Target, a penicillin-binding C-terminal domain-containing protein: MILSEPRADFLEKGIVYLPFRVENMTILPLYAEIHGKDVTALRPKIGHLHVRVDGNAWSWIHAQTDPIYFSTLPPGVHQVSLELADAAHTVIETQTITLVVP

Starting nanobody: QVQLVESGGGLVQAGGSLRLSCAASGRTDSIYQMGWFRQAPGKERESVAAIYRIDGSTHYADSVKGRFTISRDNSKNTVYLQMNSLKPEDTAVYYCAANAADYSSGRNFAQYWGQGTQVTVSS

This is the structural model for those sequences.
């Protein structure tokens, strides 16, 4: 999983716009518990991201190739954690980035 | 098509313990994350603890780490929140929450919510 720089003009407004790329997996909204276990056998491998912000316990799914996009972060230092997962939600890779909202 | 029912709230003295339960019913097979949020009077709702249904991994808010433990039963349809070393600051309505994987949400949103259970910690 390769992250691009977040857009600084969006950070000035408390908005995260974070482009990303995954080379060994196709990002699609397909899940074993909904679409059947056979989705885990598909090739190229199907996956998605789990997104978590700061010290929050709760996460959400980003299952599009579009940049990660969310608002409204208050001014200050924030962390965004991204878990690359397969269609069974098995985490393959985790990256954490630090963002500053002016 | 999922219902969440909390139980186990009440009044407790500071330093005490409570155990909350949340029973999920309905079409629970698609649920990938369950957890607890809380809302104190005049404050925004905040996430407290979460558990992934498949692998049982857990996450906690920094304010409760080391004091609270989320767990589940063998069916994975009931989650528990063991709350130890309670402080007056833990006073809130506690909500059970759940997401199916095909529900796309952002920060601090959940697809399914319980009605809430009151926890009051007296000094």
């Amino acid at each position: 999983m390769i992250l691009s720089e977040p857009r600084a003009d969006f950070l000035e407004k408390g908005i995260v716009y974070l482009p990303f790329r995954v080379e060994n997996m196709t990002i699609l909204p397909l899940y074993a518990e909904i679409h059947g276990k056979d989705v885990t056998a598909l090739r190229p491998k199907i996956g998605h991201l789990h997104v978590r912000v700061d010290g929050n316990a709760w996460s959400w799914i980003h299952a599009q190739t579009d940049p990660i996009y969310f608002s409204t972060l208050p001014p200050g230092v924030h962390q965004v954690s991204l878990e690359l997962a397969d269609a069974a939600h098995t985490v393959i890779e985790t990256q954490t980035i630090t963002l500053v909202v002016p | 098509q999922v219902q969440l029912v909390e139980s186990g709230g009440g009044l407790v003295q500071a330093g005490g313990s409570l155990r909350l339960s949340c029973a999920a019913s309905g079409r629970t097979d698609s649920i990938y994350q369950m957890g607890w949020f809380r809302q104190a009077p005049g404050k925004e709702r905040e996430s407290v603890a979460a558990i992934y249904r498949i692998d049982g991994s857990t996450h906690y808010a920094d304010s409760v780490k080391g004091r609270f433990t989320i767990s589940r039963d063998n069916s994975k349809n009931t989650v528990y929140l063991q709350m130890n070393s309670l402080k007056p600051e833990d006073t809130a309505v506690y909500y059970c929450a759940a997401n199916a994987a095909d529900y796309s949400s952002g920060r601090n949103f959940a697809q399914y919510w319980g009605q809430g259970t009151q926890v009051t910690v007296s000094s």

All structures and binding outcomes here are computed predictions, not measurements.

## Variant 1

Q: Would A101→Y, S104→Y and N108→G in the binder's CDR3 tighten or loosen its predicted grip?

A: Tighten it, so this variant becomes the parent. A101 meets only target Y31. In a shifted pose, Y101 also reaches target E33, I34 and I61 and hydrogen-bonds to E33 and H89. Y104 has no stable partner, and G108 grazes target W60 and F70. Y101's ring and hydroxyl suit its partly polar patch, though its contribution is not isolated.

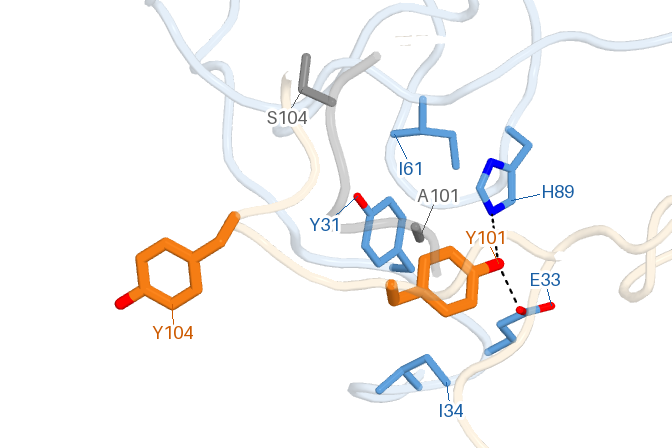
A101→Y and S104→Y with target Y31, E33 and H89, the old binder overlaid on the new pose (old side chains gray, new orange, target blue). Here and below, any dashes link polar atoms that lie close in one sampled model; the text goes by what most predictions agree on, which may be fewer bonds.

## Variant 2

Q: Do I54→S and D55→T in CDR2, with F109→G in CDR3, weaken predicted binding?

A: No, they strengthen it and are carried forward. Position 54 stays against target E33, while T55 brushes target A88 and H89. G109 gives up packing against target W60 and F70 but keeps its backbone hydrogen bond to W58. Binder R53 gains a salt bridge to target E33, perhaps helped by removing the negative charge at 55.

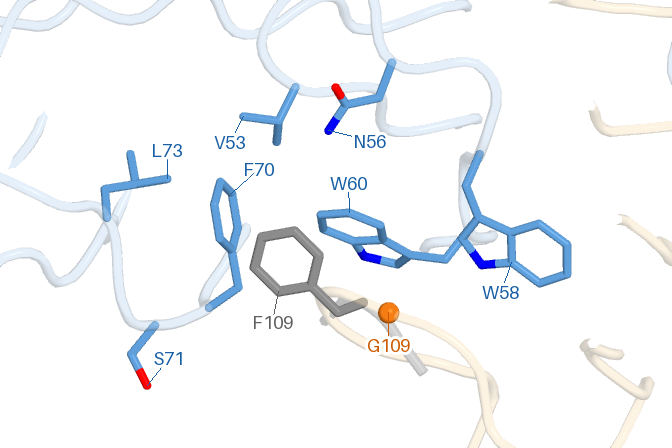
F109→G with target W58, W60 and F70.

## Variant 3

Q: True or false: R53→W in CDR2 with N99→W in CDR3 strengthens predicted binding.

A: False; it gets much weaker. In the parent, R53 pairs with target E33 and N99 lies against target W58. The variant cannot be placed reliably, so lost charge and added bulk are only possible causes.

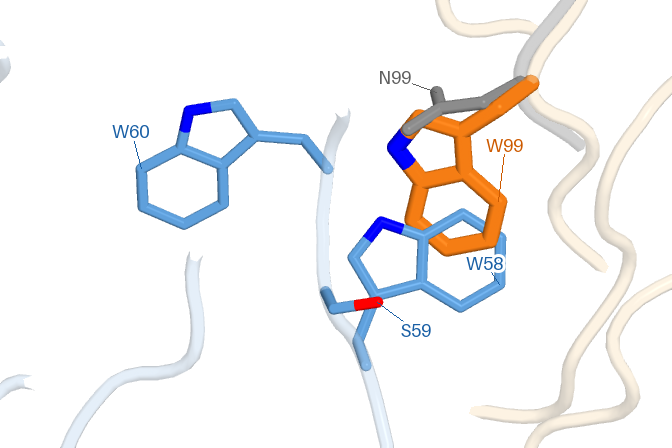
N99→W overlaid on the parent's pose, with target W58, S59 and W60.

## Variant 4

Q: I'm considering ordering the CDR3 variant Y101→R, S105→D, G106→S. Should it bind better or worse than the parent?

A: Worse; predicted binding drops sharply. R101 still meets target Y31 and I34 but loses I61 and the hydrogen bonds to E33 and H89. Binder R53's salt bridge also goes. Positions 105 and 106 make little contact either way, so the missing tyrosine is the likeliest cause.

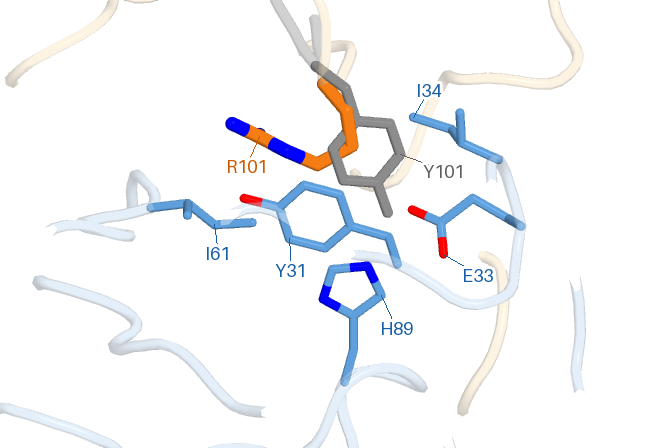
Y101→R with target Y31, E33, I34 and H89.

## Variant 5

Q: Where does Y32→I in CDR1, with Y101→M and G106→Y, land relative to the parent?

A: Far below it in predicted binding. Y32's packing and hydrogen bond with target I61 give way to I32 contacts with target Y31, E33 and H89. M101 keeps only target Y31 and I34, and Y106 skims target W60. Losing the hydroxyls at 32 and 101 plausibly hurts.

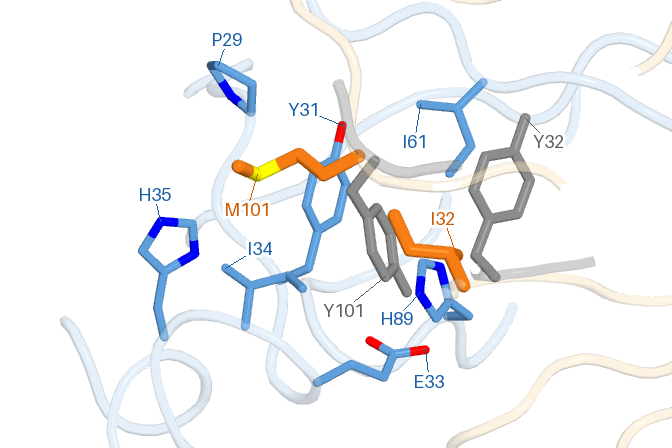
Y101→M and Y32→I with target Y31, E33, I61 and H89.

## Variant 6

Q: Would S57→T in CDR2 with N99→W tighten or loosen the modelled grip?

A: Loosen it greatly. Position 57 has no lasting contact before or after, and 99 stays against target W58. Binder Y32 and G109 lose hydrogen bonds and R53 its salt bridge, while S47 and G106 gain hydrogen bonds. These exchanges do not clearly explain the drop.

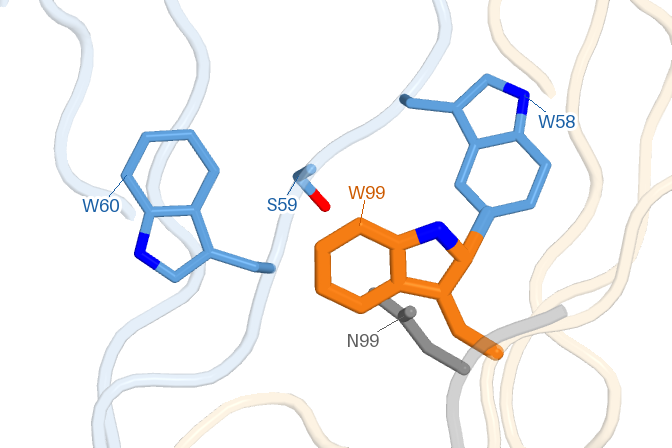
N99→W with target W58, S59 and W60.

## Variant 7

Q: Do R53→Y, Y101→M and R107→N weaken predicted binding?

A: Yes, severely. Y53 cannot form the salt bridge to target E33, and M101 lacks the hydroxyl that bonds to target E33 and H89. In CDR3, the shorter N107 leaves target Y69 and only grazes F70. The acidic E33 seems poorly served without its polar partners.

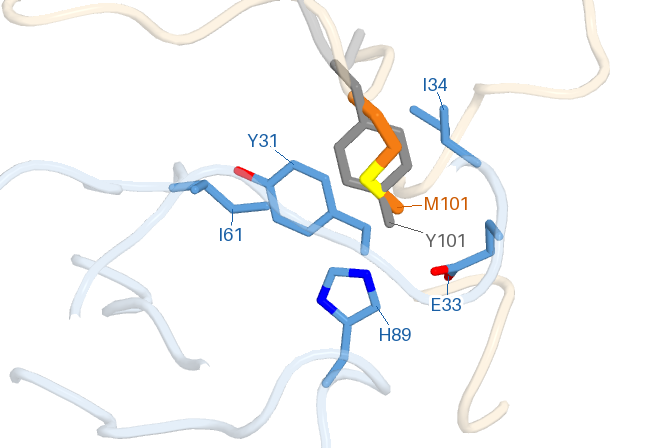
Y101→M with target Y31, E33, I34 and H89.

## Variant 8

Q: True or false: combining Y52→T, S54→R and G106→Y strengthens computed binding.

A: False; it gets far weaker. In CDR2, Y52 rests against target H50 and H89 and hydrogen-bonds to S59; the small T52 does neither. R54 stays beside target E33. The pose shifts and Y106 settles against target residues including W60, F70 and L73, but this apparently cannot offset the losses.

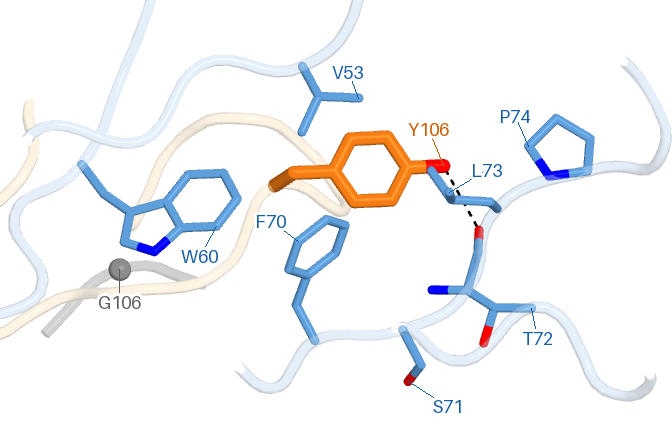
G106→Y with target W60, F70 and L73, the old binder overlaid on the new pose.

## Variant 9

Q: If I order A50→V, A97→L and G108→M, should I expect better or worse binding?

A: Much worse, by prediction. Binder A50 in CDR2 and A97 in CDR3 both sit against target W58, and G108 lies near target W60 and F70. Larger side chains may crowd these rings, but no dependable pose is available to check.

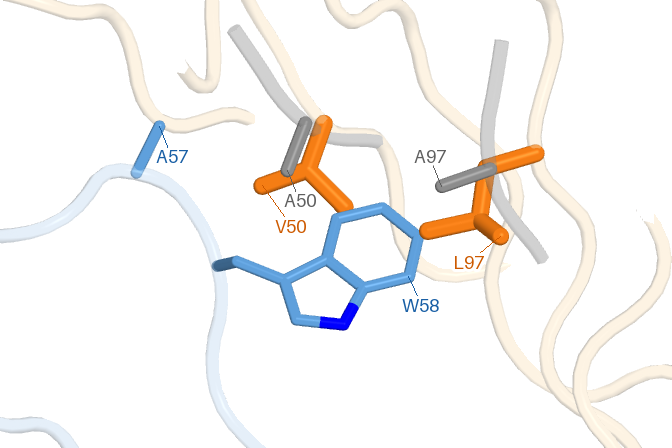
A50→V and A97→L with target A57 and W58.

## Variant 10

Q: Where does the R53→W, G108→P, A110→P variant land relative to the parent?

A: Below it in predicted binding. W53 loses the salt bridge to target E33. P108 fits against target W60 and F70 and takes over binder G109's backbone hydrogen bond to target W58, which P110 still contacts. The lost charge may outweigh the added packing.

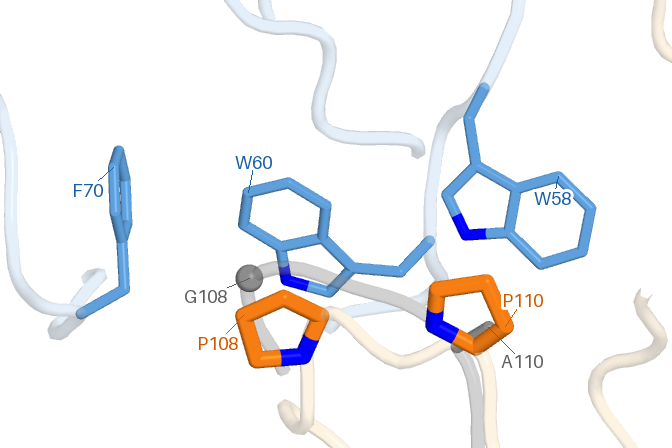
G108→P and A110→P with target W58, W60 and F70.

## Variant 11

Q: Do Y32→N, Y101→F and G106→R weaken modelled binding?

A: Yes, greatly. F101 keeps the ring but lacks the hydroxyl for target E33 and H89, N32 offers less surface for target I61, and R106 adds bulk near target W60. With no trustworthy pose, these explanations remain guesses.

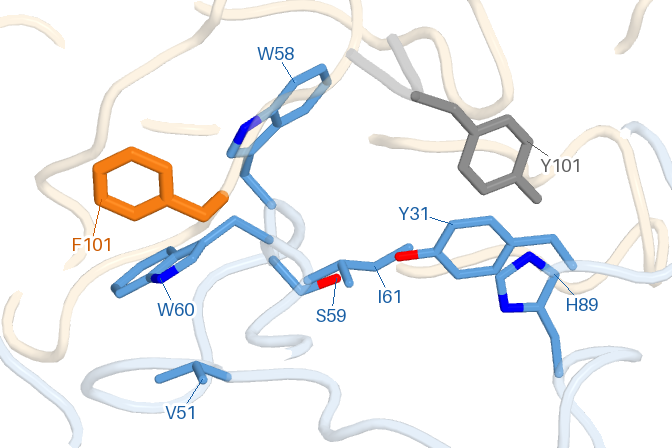
Y101→F overlaid on the parent's pose, with target Y31, I61 and H89.

## Variant 12

Q: Would N99→W with A110→P tighten or loosen the predicted grip?

A: Tighten it, making this the new parent. Position 99 stays against target W58, while binder residues 97, 109 and 110 lose interactions with it. Binder T55 now presses against target H89. Tryptophan's broad ring may cover W58 better, and proline may stiffen the loop. Since N99→W also appears in variants 3 and 6, any benefit seems to depend on the accompanying substitutions.

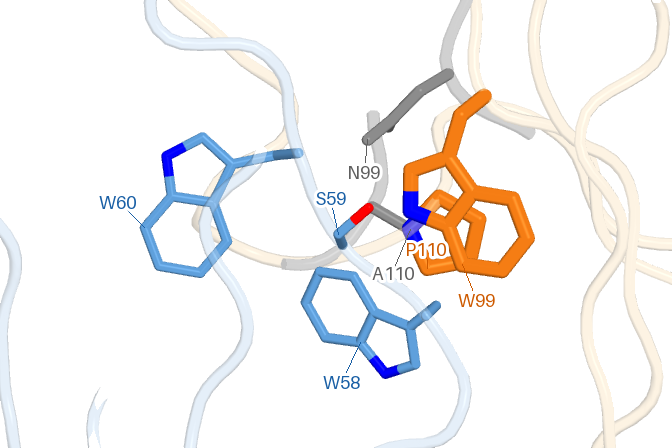
N99→W and A110→P with target W58, S59 and W60.

## Variant 13

Q: True or false: I31→F with Y32→M in CDR1 strengthens predicted binding.

A: False; it weakens substantially. Position 31 loses a faint contact with target E33, M32 still meets target I61, and binder T55 slips off target H89. Such small changes leave the large drop unexplained.

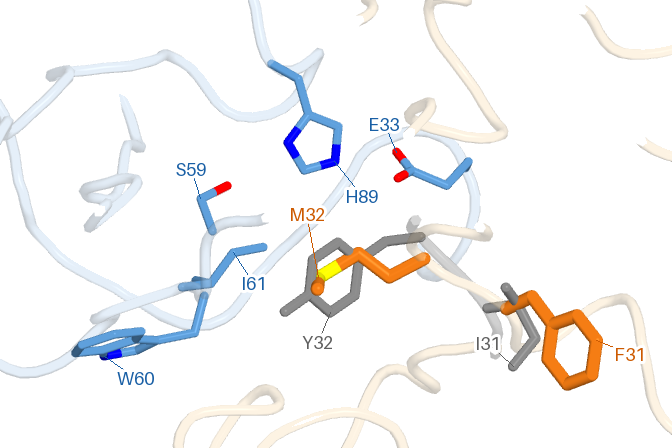
Y32→M and I31→F with target E33, I61 and H89.

## Variant 14

Q: Before I order Y52→N with R107→Y, is it expected to bind better or worse than the parent?

A: Worse; predicted binding drops. N52 loses target H50 and the S59 hydrogen bond, and scarcely reaches H89. Y107 trades target W60 for W58, keeps F70 and hydrogen-bonds to N56. As in variant 8, a small polar residue seems a poor substitute for Y52.

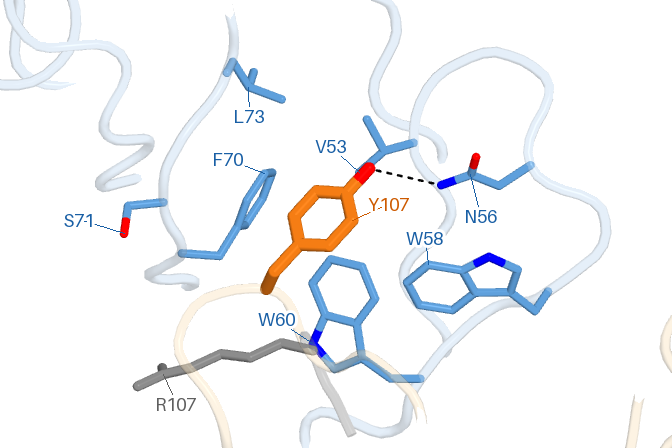
R107→Y with target N56, W58, W60 and F70.

## Variant 15

Q: Where does T55→S with W99→D land relative to the parent?

A: Below it in computed binding. Without threonine's methyl group, S55 only brushes target H89 and A88. D99 still meets target W58, but a small charged group probably suits that ring less well. Binder R107 also loses target F70.

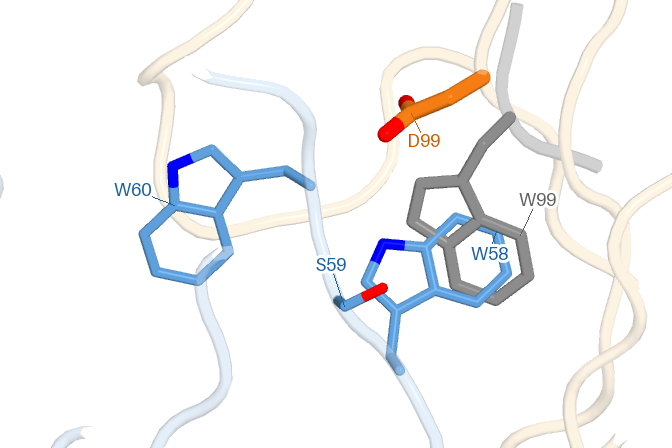
W99→D with target W58, S59 and W60.

## Variant 16

Q: Do Y52→T, S54→V and Y101→K weaken predicted binding?

A: Yes, by a wide margin. T52 loses target H50, S59 and H89, though V54 picks up H89. K101 forms a salt bridge with target E33 but leaves Y31, I61 and H89. Charge pairing apparently cannot replace what the tyrosines provide.

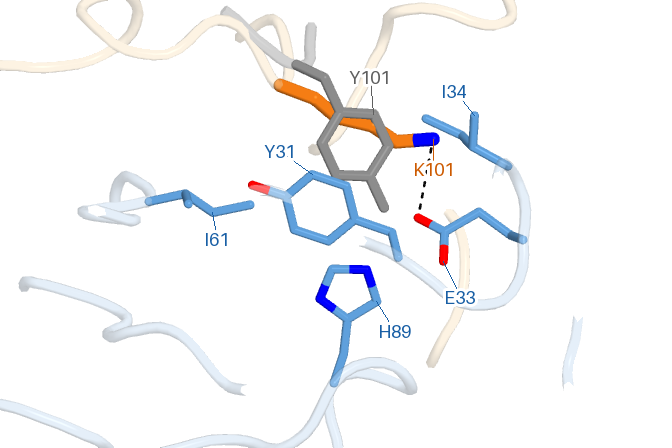
Y101→K with target Y31, E33, I61 and H89.

## Variant 17

Q: Would Y32→T with R53→K tighten or loosen the modelled grip?

A: Loosen it greatly. T32 hardly reaches target I61, and binder Y101 shifts its packing from target H89 to E33. K53 has no stable partner, but R53 only grazes target E33 in this parent, so losing the ring at 32 may matter more.

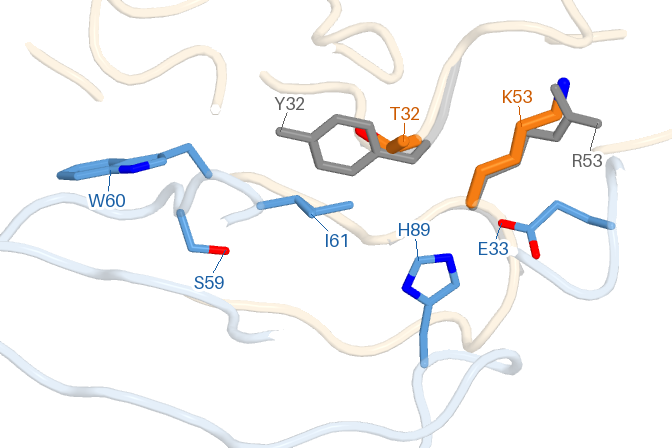
Y32→T and R53→K with target E33, I61 and H89.

## What the target favors

Variant 12 is the best design, predicted to bind far better than the start. It carries I54→S, D55→T, N99→W, A101→Y, S104→Y, N108→G, F109→G and A110→P.

Final sequence: QVQLVESGGGLVQAGGSLRLSCAASGRTDSIYQMGWFRQAPGKERESVAAIYRSTGSTHYADSVKGRFTISRDNSKNTVYLQMNSLKPEDTAVYYCAAWAYDYYSGRGGPQYWGQGTQVTVSS

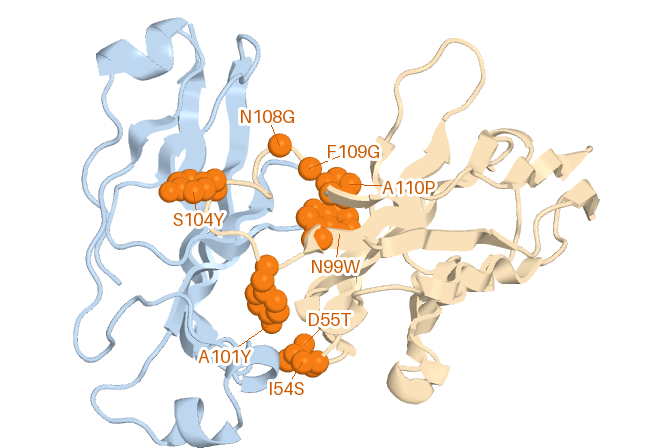
The final complex, target pale blue and binder pale orange, with side chains that differ from the start as orange spheres.

Substitutions always come in groups here, so preferences at single positions are inferences. The predictions favor binder tyrosines at 101, bonding to target E33 and H89; at 52, against target H50, S59 and H89; and at 32, against target I61. They favor surrounding target W58 with binder Q33, F37, a small A50 and W99, the last paired with P110. They also favor keeping binder R53 and small, neutral polar residues at 54 and 55, near target E33 and H89.

The predictions argue against replacing those tyrosines or R53, enlarging binder positions 50, 97 and 108 together, and sacrificing established contacts for extra packing around target W60 and F70.